Designing a nanobody against a Streptomyces thioesterase family protein

The starting design is a nanobody of 120 residues with no well-defined position on its target, a thioesterase family protein from Streptomyces. All structures and binding effects described here come from computation, not from experiment.

The target sequence is: MNLQVLSRVSSVVTKVFFRSYKVGLSEADFNGHLRSTRYLDYSADVRYAHLVEAGWTLRRITEAGVAPVSTVDELRYLREVNVDETITAAYRLTGASEDGARWQVSVDMTNSDNAVVATVMTTGAWIGLRSRRITAPPTDLAAAVNDLRSDDFVVLENANRPRPPSP

The starting binder sequence is: QVQLQESGGGSVQAGGSLRLSCVASGSTSRISGTDWYRQAPGKQRELVAGISSSGKTNYGDFVKGRFTISRDNAKNTVYLQMDSLKPEDTAVYYCAAIVLESPTYMYRYWGHGTQVTVSS

Predicted starting complex, target first:
Amino acid sequence: MNLQVLSRVSSVVTKVFFRSYKVGLSEADFNGHLRSTRYLDYSADVRYAHLVEAGWTLRRITEAGVAPVSTVDELRYLREVNVDETITAAYRLTGASEDGARWQVSVDMTNSDNAVVATVMTTGAWIGLRSRRITAPPTDLAAAVNDLRSDDFVVLENANRPRPPSP
Amino acid sequence: QVQLQESGGGSVQAGGSLRLSCVASGSTSRISGTDWYRQAPGKQRELVAGISSSGKTNYGDFVKGRFTISRDNAKNTVYLQMDSLKPEDTAVYYCAAIVLESPTYMYRYWGHGTQVTVSS
């Protein structure tokens, strides 16, 4: 068990979930390079794969009455990726509200040479399917996601906190 | 367990050079790669350069040939040589080491960071 502790030692440890994807011909553009939209697909897939590994299938999430909604994706391209290369997507939680309803994640993608080829930062929230409002996910789902907190993790505003009036 | 200590930061004028060092201790044989990241005030942490255990390197696009990452295995040290520094390079620079734990989980060990300030 590795605990992230605000510590008097010089190092901080974070736990990161990852998956690897082999680039097939159907995923490439005319030049044999991975299409730009596929990076976003890998980013979403690794996040969902983590939920599934933690026991939160799509069916279970839907039965709990919530759904995740992404509001911003920021994709940065660093290196081209060719057909038959393997991309490893490493997912970490970079922000969340106290109840877990609002979240921010980062996925770093590396090639077979361990070079970072792309990064995706995604901001989103959990929405209640019936209420259509930002809603906290189940506590044990939130705990599973919080296991992946990064060392630059920030607490986001709670969904239910009143906003100050505009001047 | 891996501990990392950065050094070599400081203040320089634009166009100057700095050499950062990241010394690893502990279970260093398990490190699969070492990266340098940076974080400017109000910005997210971003990759600068990485070096694998086999010695393969990669760089962020903003580097544009100005920085060079290297490793001295005898000293368990990874270096970042930064040349032609710009004010935009002002940030805290962090070293990170990657250790695989399982087929789906890894640990990233981070240093405390070293400040680099580039004045115009």

Residues are numbered sequentially along each chain, not by an antibody scheme. Each variant is made from the running best, initially the starting design, and compared with it.

K56→Y in the binder's CDR2 likely gives a poorer binder than the running best. A flexible, positively charged side chain becomes a neutral aromatic one. Neither design has a reliable pose, so no contact explains the difference.

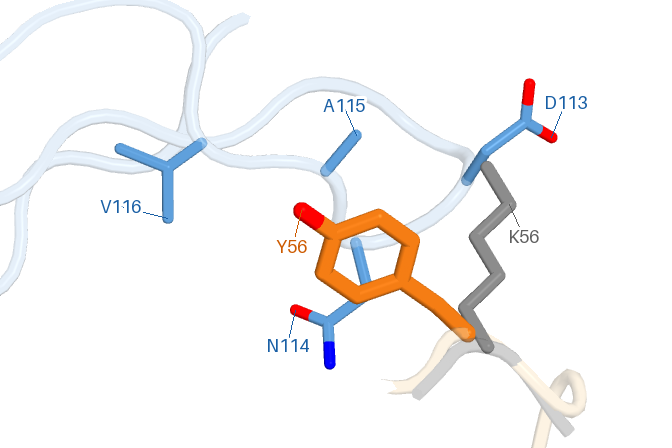
K56→Y near target D113, N114, A115 and V116, with the old binder laid onto the new pose, the old side chain gray, the new one orange and target residues blue. Throughout, dashed lines are the polar contacts of just the one model drawn; the discussion ignores those that don't recur across predictions.

As far as binding the target goes, combining Y59→G in CDR2 with S102→Q and Y105→L in CDR3 is predicted to be detrimental. Two aromatic rings are removed and a small polar residue is lengthened. The placement stays uncertain, and no single substitution can be blamed.

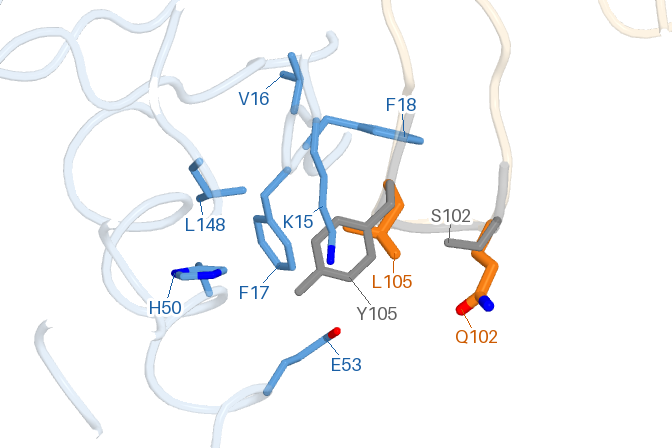
Y105→L and S102→Q, with target K15 to F18, H50, E53 and L148.

For Y105→Q, Y107→E and Y109→I together, the prediction is reduced binding. CDR3 trades three tyrosines for an amide, an acid and a branched aliphatic group. Aromatic surface may matter here, but without a dependable pose that is only a guess.

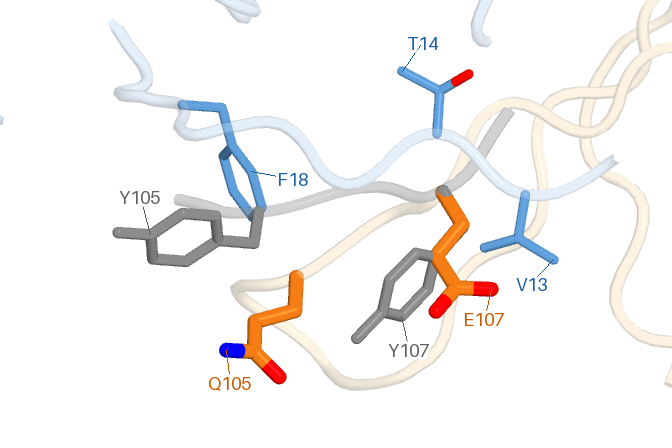
Y105→Q and Y107→E, with target V13, T14 and F18 and the old binder laid onto the new pose.

If the binder is given K56→H, it will likely bind the target worse. Histidine is shorter than lysine and mostly uncharged at neutral pH. Both replacements so far give up a full positive charge, a possible common cause, though the binder still has no settled position in which to check it.

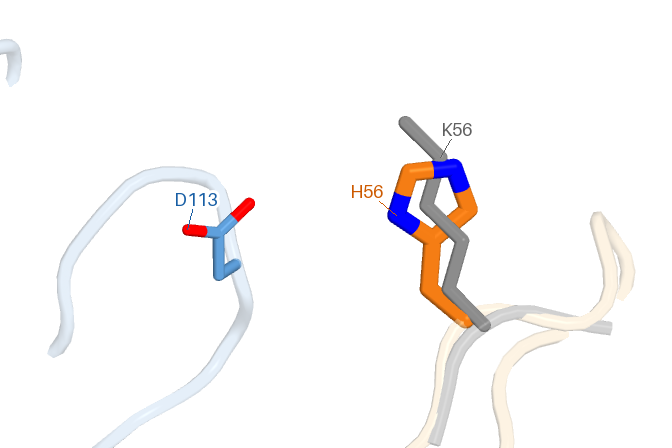
K56→H beside target D113, with the old binder laid onto the new pose.

With Y105→N in CDR3, the design is likely a poorer binder than the running best. Here the tyrosine is changed alone, to a small polar amide. There are no trustworthy contacts to compare, but the result suggests that the larger ring is useful.

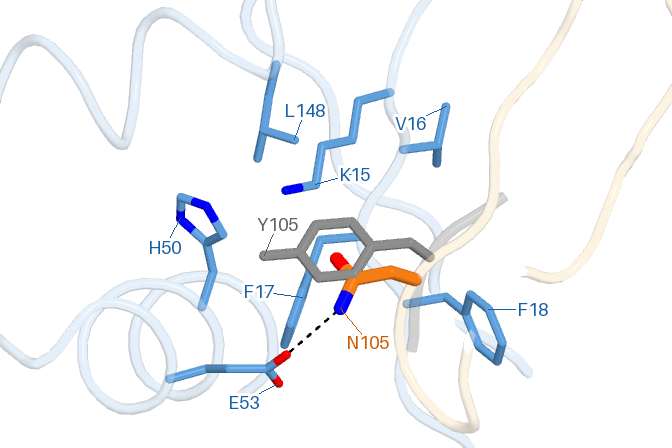
Y105→N, with target K15 to F18, H50, E53 and L148.

For binding, S32→G in CDR1 is expected to be detrimental. Glycine removes a hydroxyl and gives the backbone more freedom. The pose remains unresolved, leaving the loss unexplained.

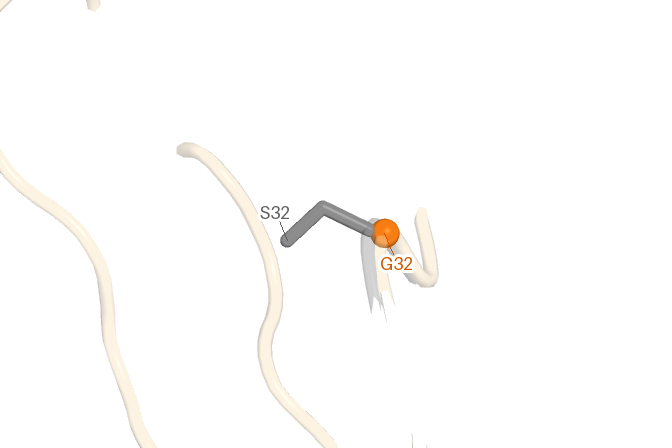
S32→G, with the old binder laid onto the new pose and no target residue close enough to draw.

The predicted call on Y107→G is that it reduces binding. Removing this CDR3 side chain takes away packing surface and may loosen the loop, but the uncertain placement cannot distinguish these effects. The starting design remains the running best.

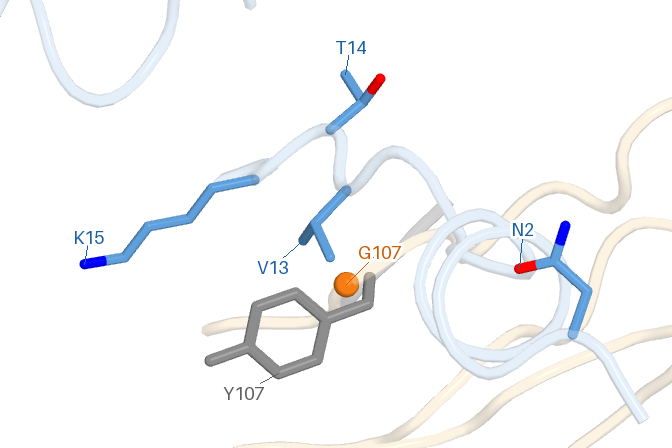
Y107→G, with target N2, V13, T14 and K15.

Given M106→Y in CDR3, the binder will likely bind the target far better. The complex now takes a defined pose, in which Y106 rests against target V16 and F18 and forms a backbone-to-backbone hydrogen bond with V16. Methionine could make that bond too, so the advantage presumably lies in the side chain: a flat, rigid ring may fit this nonpolar patch better and hold the loop in register.

In this pose, binder residues 104, 106 and 108 pair through their backbones with target F18, V16 and T14, like a neighboring antiparallel strand in a sheet. M106→Y is carried forward in the new running best.

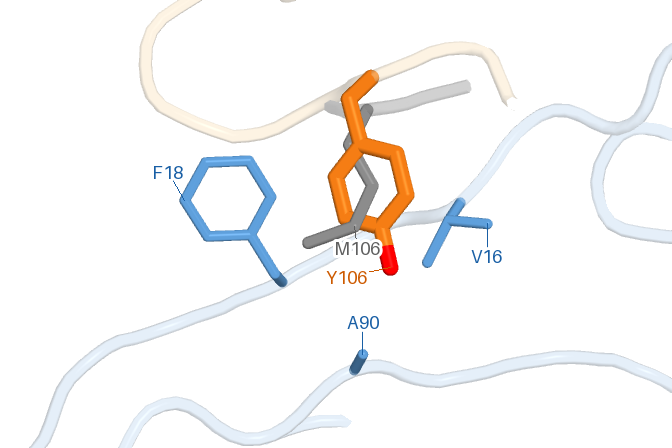
M106→Y, with target V16, F18 and A90.

Y109→M in CDR3 likely makes a poorer binder than the running best. Both side chains lie against target V13, and binder Y106 even gains a contact with target A90. The contacts alone therefore do not explain the loss. Flexible methionine may simply cover the valine less well than a ring does.

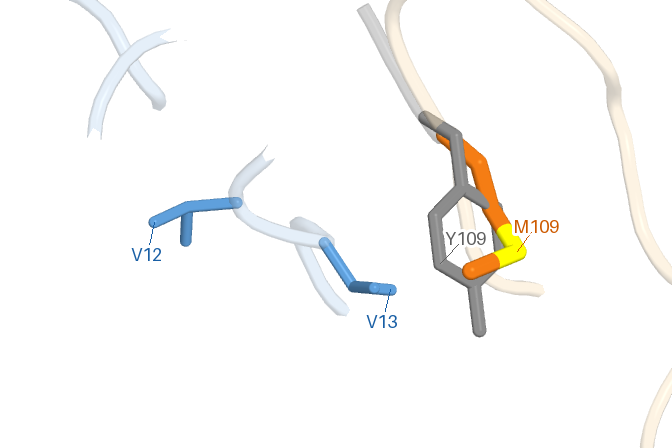
Y109→M, with target V12 and V13.

As far as predicted binding goes, T104→S in CDR3 is neutral. Threonine packs against target F17 and E53, hydrogen bonds to E53 and pairs with the backbone of F18. Serine, one methyl group smaller, loses the packing on E53 but keeps the rest and adds a hydrogen bond to target R19. The loss and gain appear to balance, and the running best keeps T104.

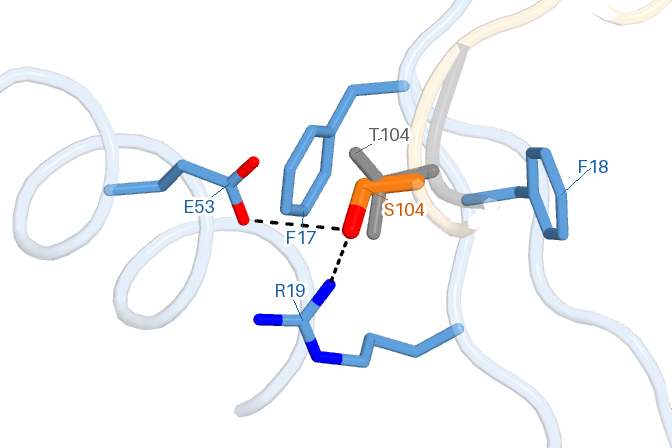
T104→S, with target F17, F18, R19 and E53.

Taking K56→F, T104→I and Y107→K together, the prediction is greatly reduced binding. The defined pose disappears. In the running best, K56 packs against target D113, forms a salt bridge with it and hydrogen bonds to the backbone of target S112, polar roles that phenylalanine cannot fill. Isoleucine at 104 has no hydroxyl to offer target E53. Lysine at 107 replaces a ring lying on target V13 and K15, and could bring like charges together. Each is a plausible cost, but their shares cannot be separated.

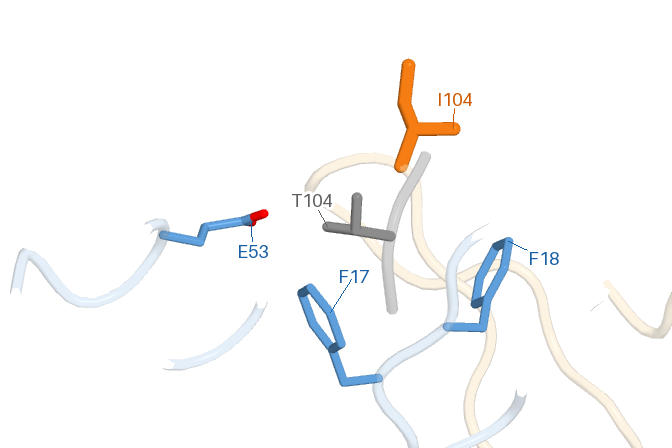
T104→I, with target F17, F18 and E53 and the variant laid onto the earlier design's pose.

If the binder is given T34→M in CDR1 with T104→S and R108→I in CDR3, it will likely bind the target better. Position 34 makes no consistent target contact before or after, and S104 repeats the exchange seen on its own. I108 keeps arginine's backbone bond to target T14 and adds packing against V16. Elsewhere, binder Y105 gains contact with target E53, and binder W110 a hydrogen bond to T14.

Isoleucine is nonpolar and favors strand conformations, so it is an appealing explanation, especially as T104→S alone is predicted to be neutral. It is not tested separately, however, and M34 could act indirectly. All three substitutions pass into the new running best.

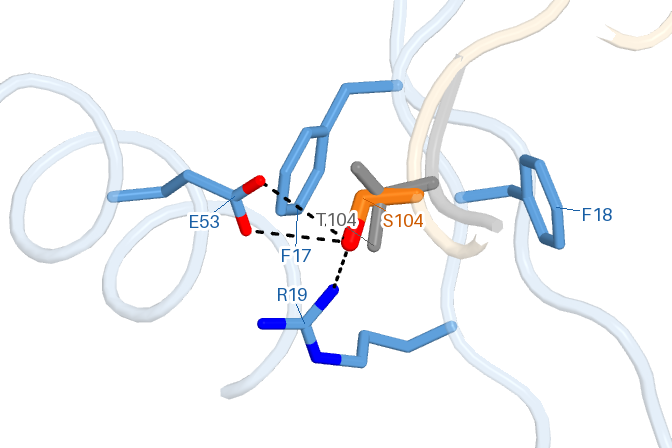
T104→S, with target F17, F18, R19 and E53.

Y109→F in CDR3 leaves the binder likely on par with the running best. Phenylalanine lies on target V13 just as tyrosine does. Read alongside the methionine variant, this suggests that the ring matters and its hydroxyl is dispensable. The running best retains Y109.

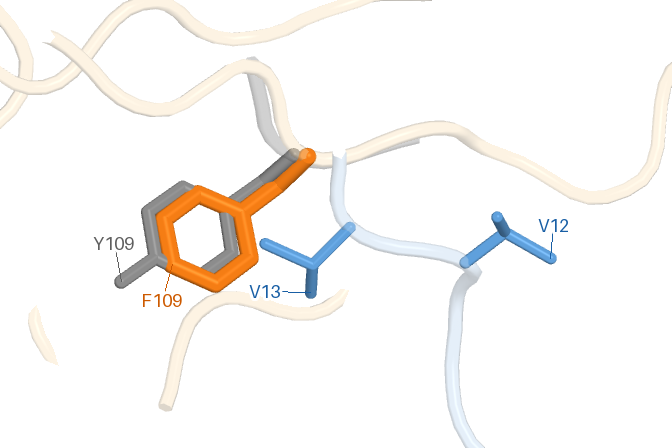
Y109→F, with target V12 and V13.

For binding, the CDR3 combination L100→Y, S104→G and I108→G is predicted to be strongly detrimental. Y100 still touches target F18, as leucine does. Both glycines keep their backbone bonds, but G104 loses the packing on target F17 and the hydrogen bonds to R19 and E53, while G108 loses the packing on V16. Backbone pairing alone seems insufficient, and glycine may also make the strand harder to order. A cost from Y100 cannot be excluded.

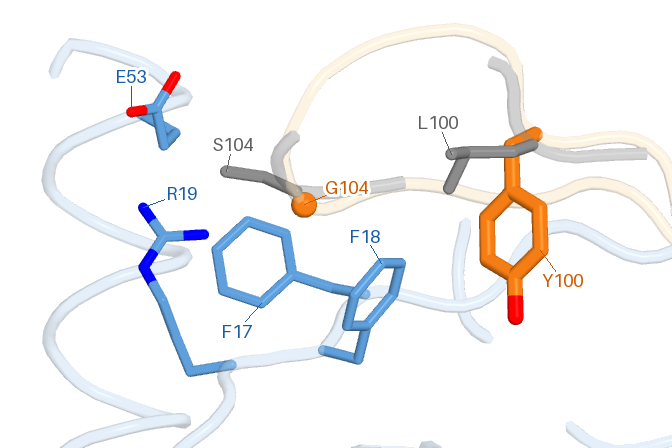
S104→G and L100→Y, with target F17, F18, R19 and E53.

The predicted call on G33→R in CDR1 is that it enhances binding. Glycine has no lasting contact with the target, whereas arginine reaches N114 and packs against it. Binder W110 also gains a backbone hydrogen bond to target S11. No salt bridge appears for R33, so the benefit may come from its reach and a small adjustment of the pose more than from its charge. This substitution is kept.

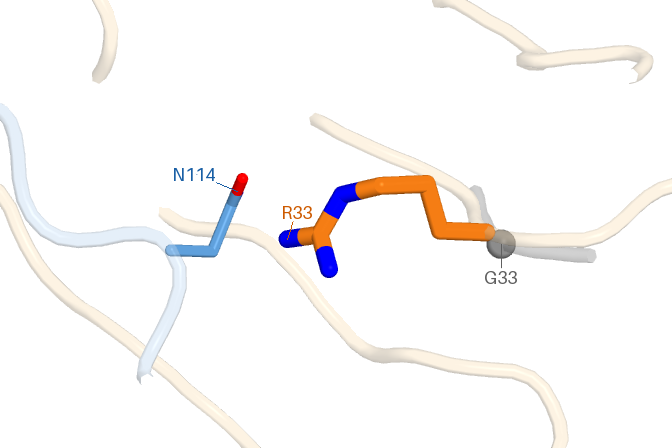
G33→R beside target N114.

This variant is the best design overall. It carries G33→R, T34→M, T104→S, M106→Y and R108→I, has a confidently modelled interface, and is predicted to bind far better than the start.

Its sequence is: QVQLQESGGGSVQAGGSLRLSCVASGSTSRISRMDWYRQAPGKQRELVAGISSSGKTNYGDFVKGRFTISRDNAKNTVYLQMDSLKPEDTAVYYCAAIVLESPSYYYIYWGHGTQVTVSS

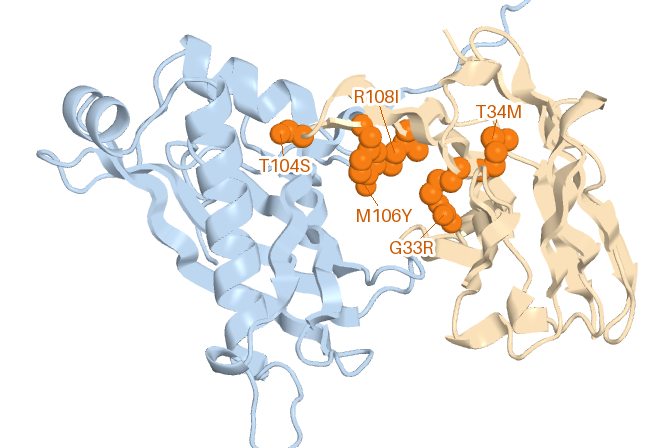
The whole final complex, with the target pale blue, the binder pale orange and side chains that differ from the start as orange spheres.

For this target, the predictions favor a binder that lays a strand alongside target V12 to F18, paired through the backbones of binder 104, 106, 108 and 110, with side chains covering the target's exposed surface. The clearest preference is tyrosine at binder 106, over target V16 and F18, flanked in the best design by nonpolar L100 and I108. On the strand's other face, binder Y105 spans target K15, F17, H50, E53 and L148, Y107 covers V13 and K15, and position 109 prefers an aromatic ring against V13. Binder 104 suits a small hydroxyl side chain, serine or threonine, that can reach target E53.

Around this core, the predictions favor keeping binder K56 opposite target D113, and R33 against target N114, whose backbone also hydrogen bonds to binder N58. Framework residues R45 and D61 form salt bridges with target D151 and R79, and binder W110 and H112 rest on target V12 and V9, though no variant tests these positions. The changes to avoid, on these predictions, are removing the CDR3 rings, putting glycine in the paired strand and giving up the charge at 56, bearing in mind that some of this evidence comes from combined substitutions or from designs without a reliable pose.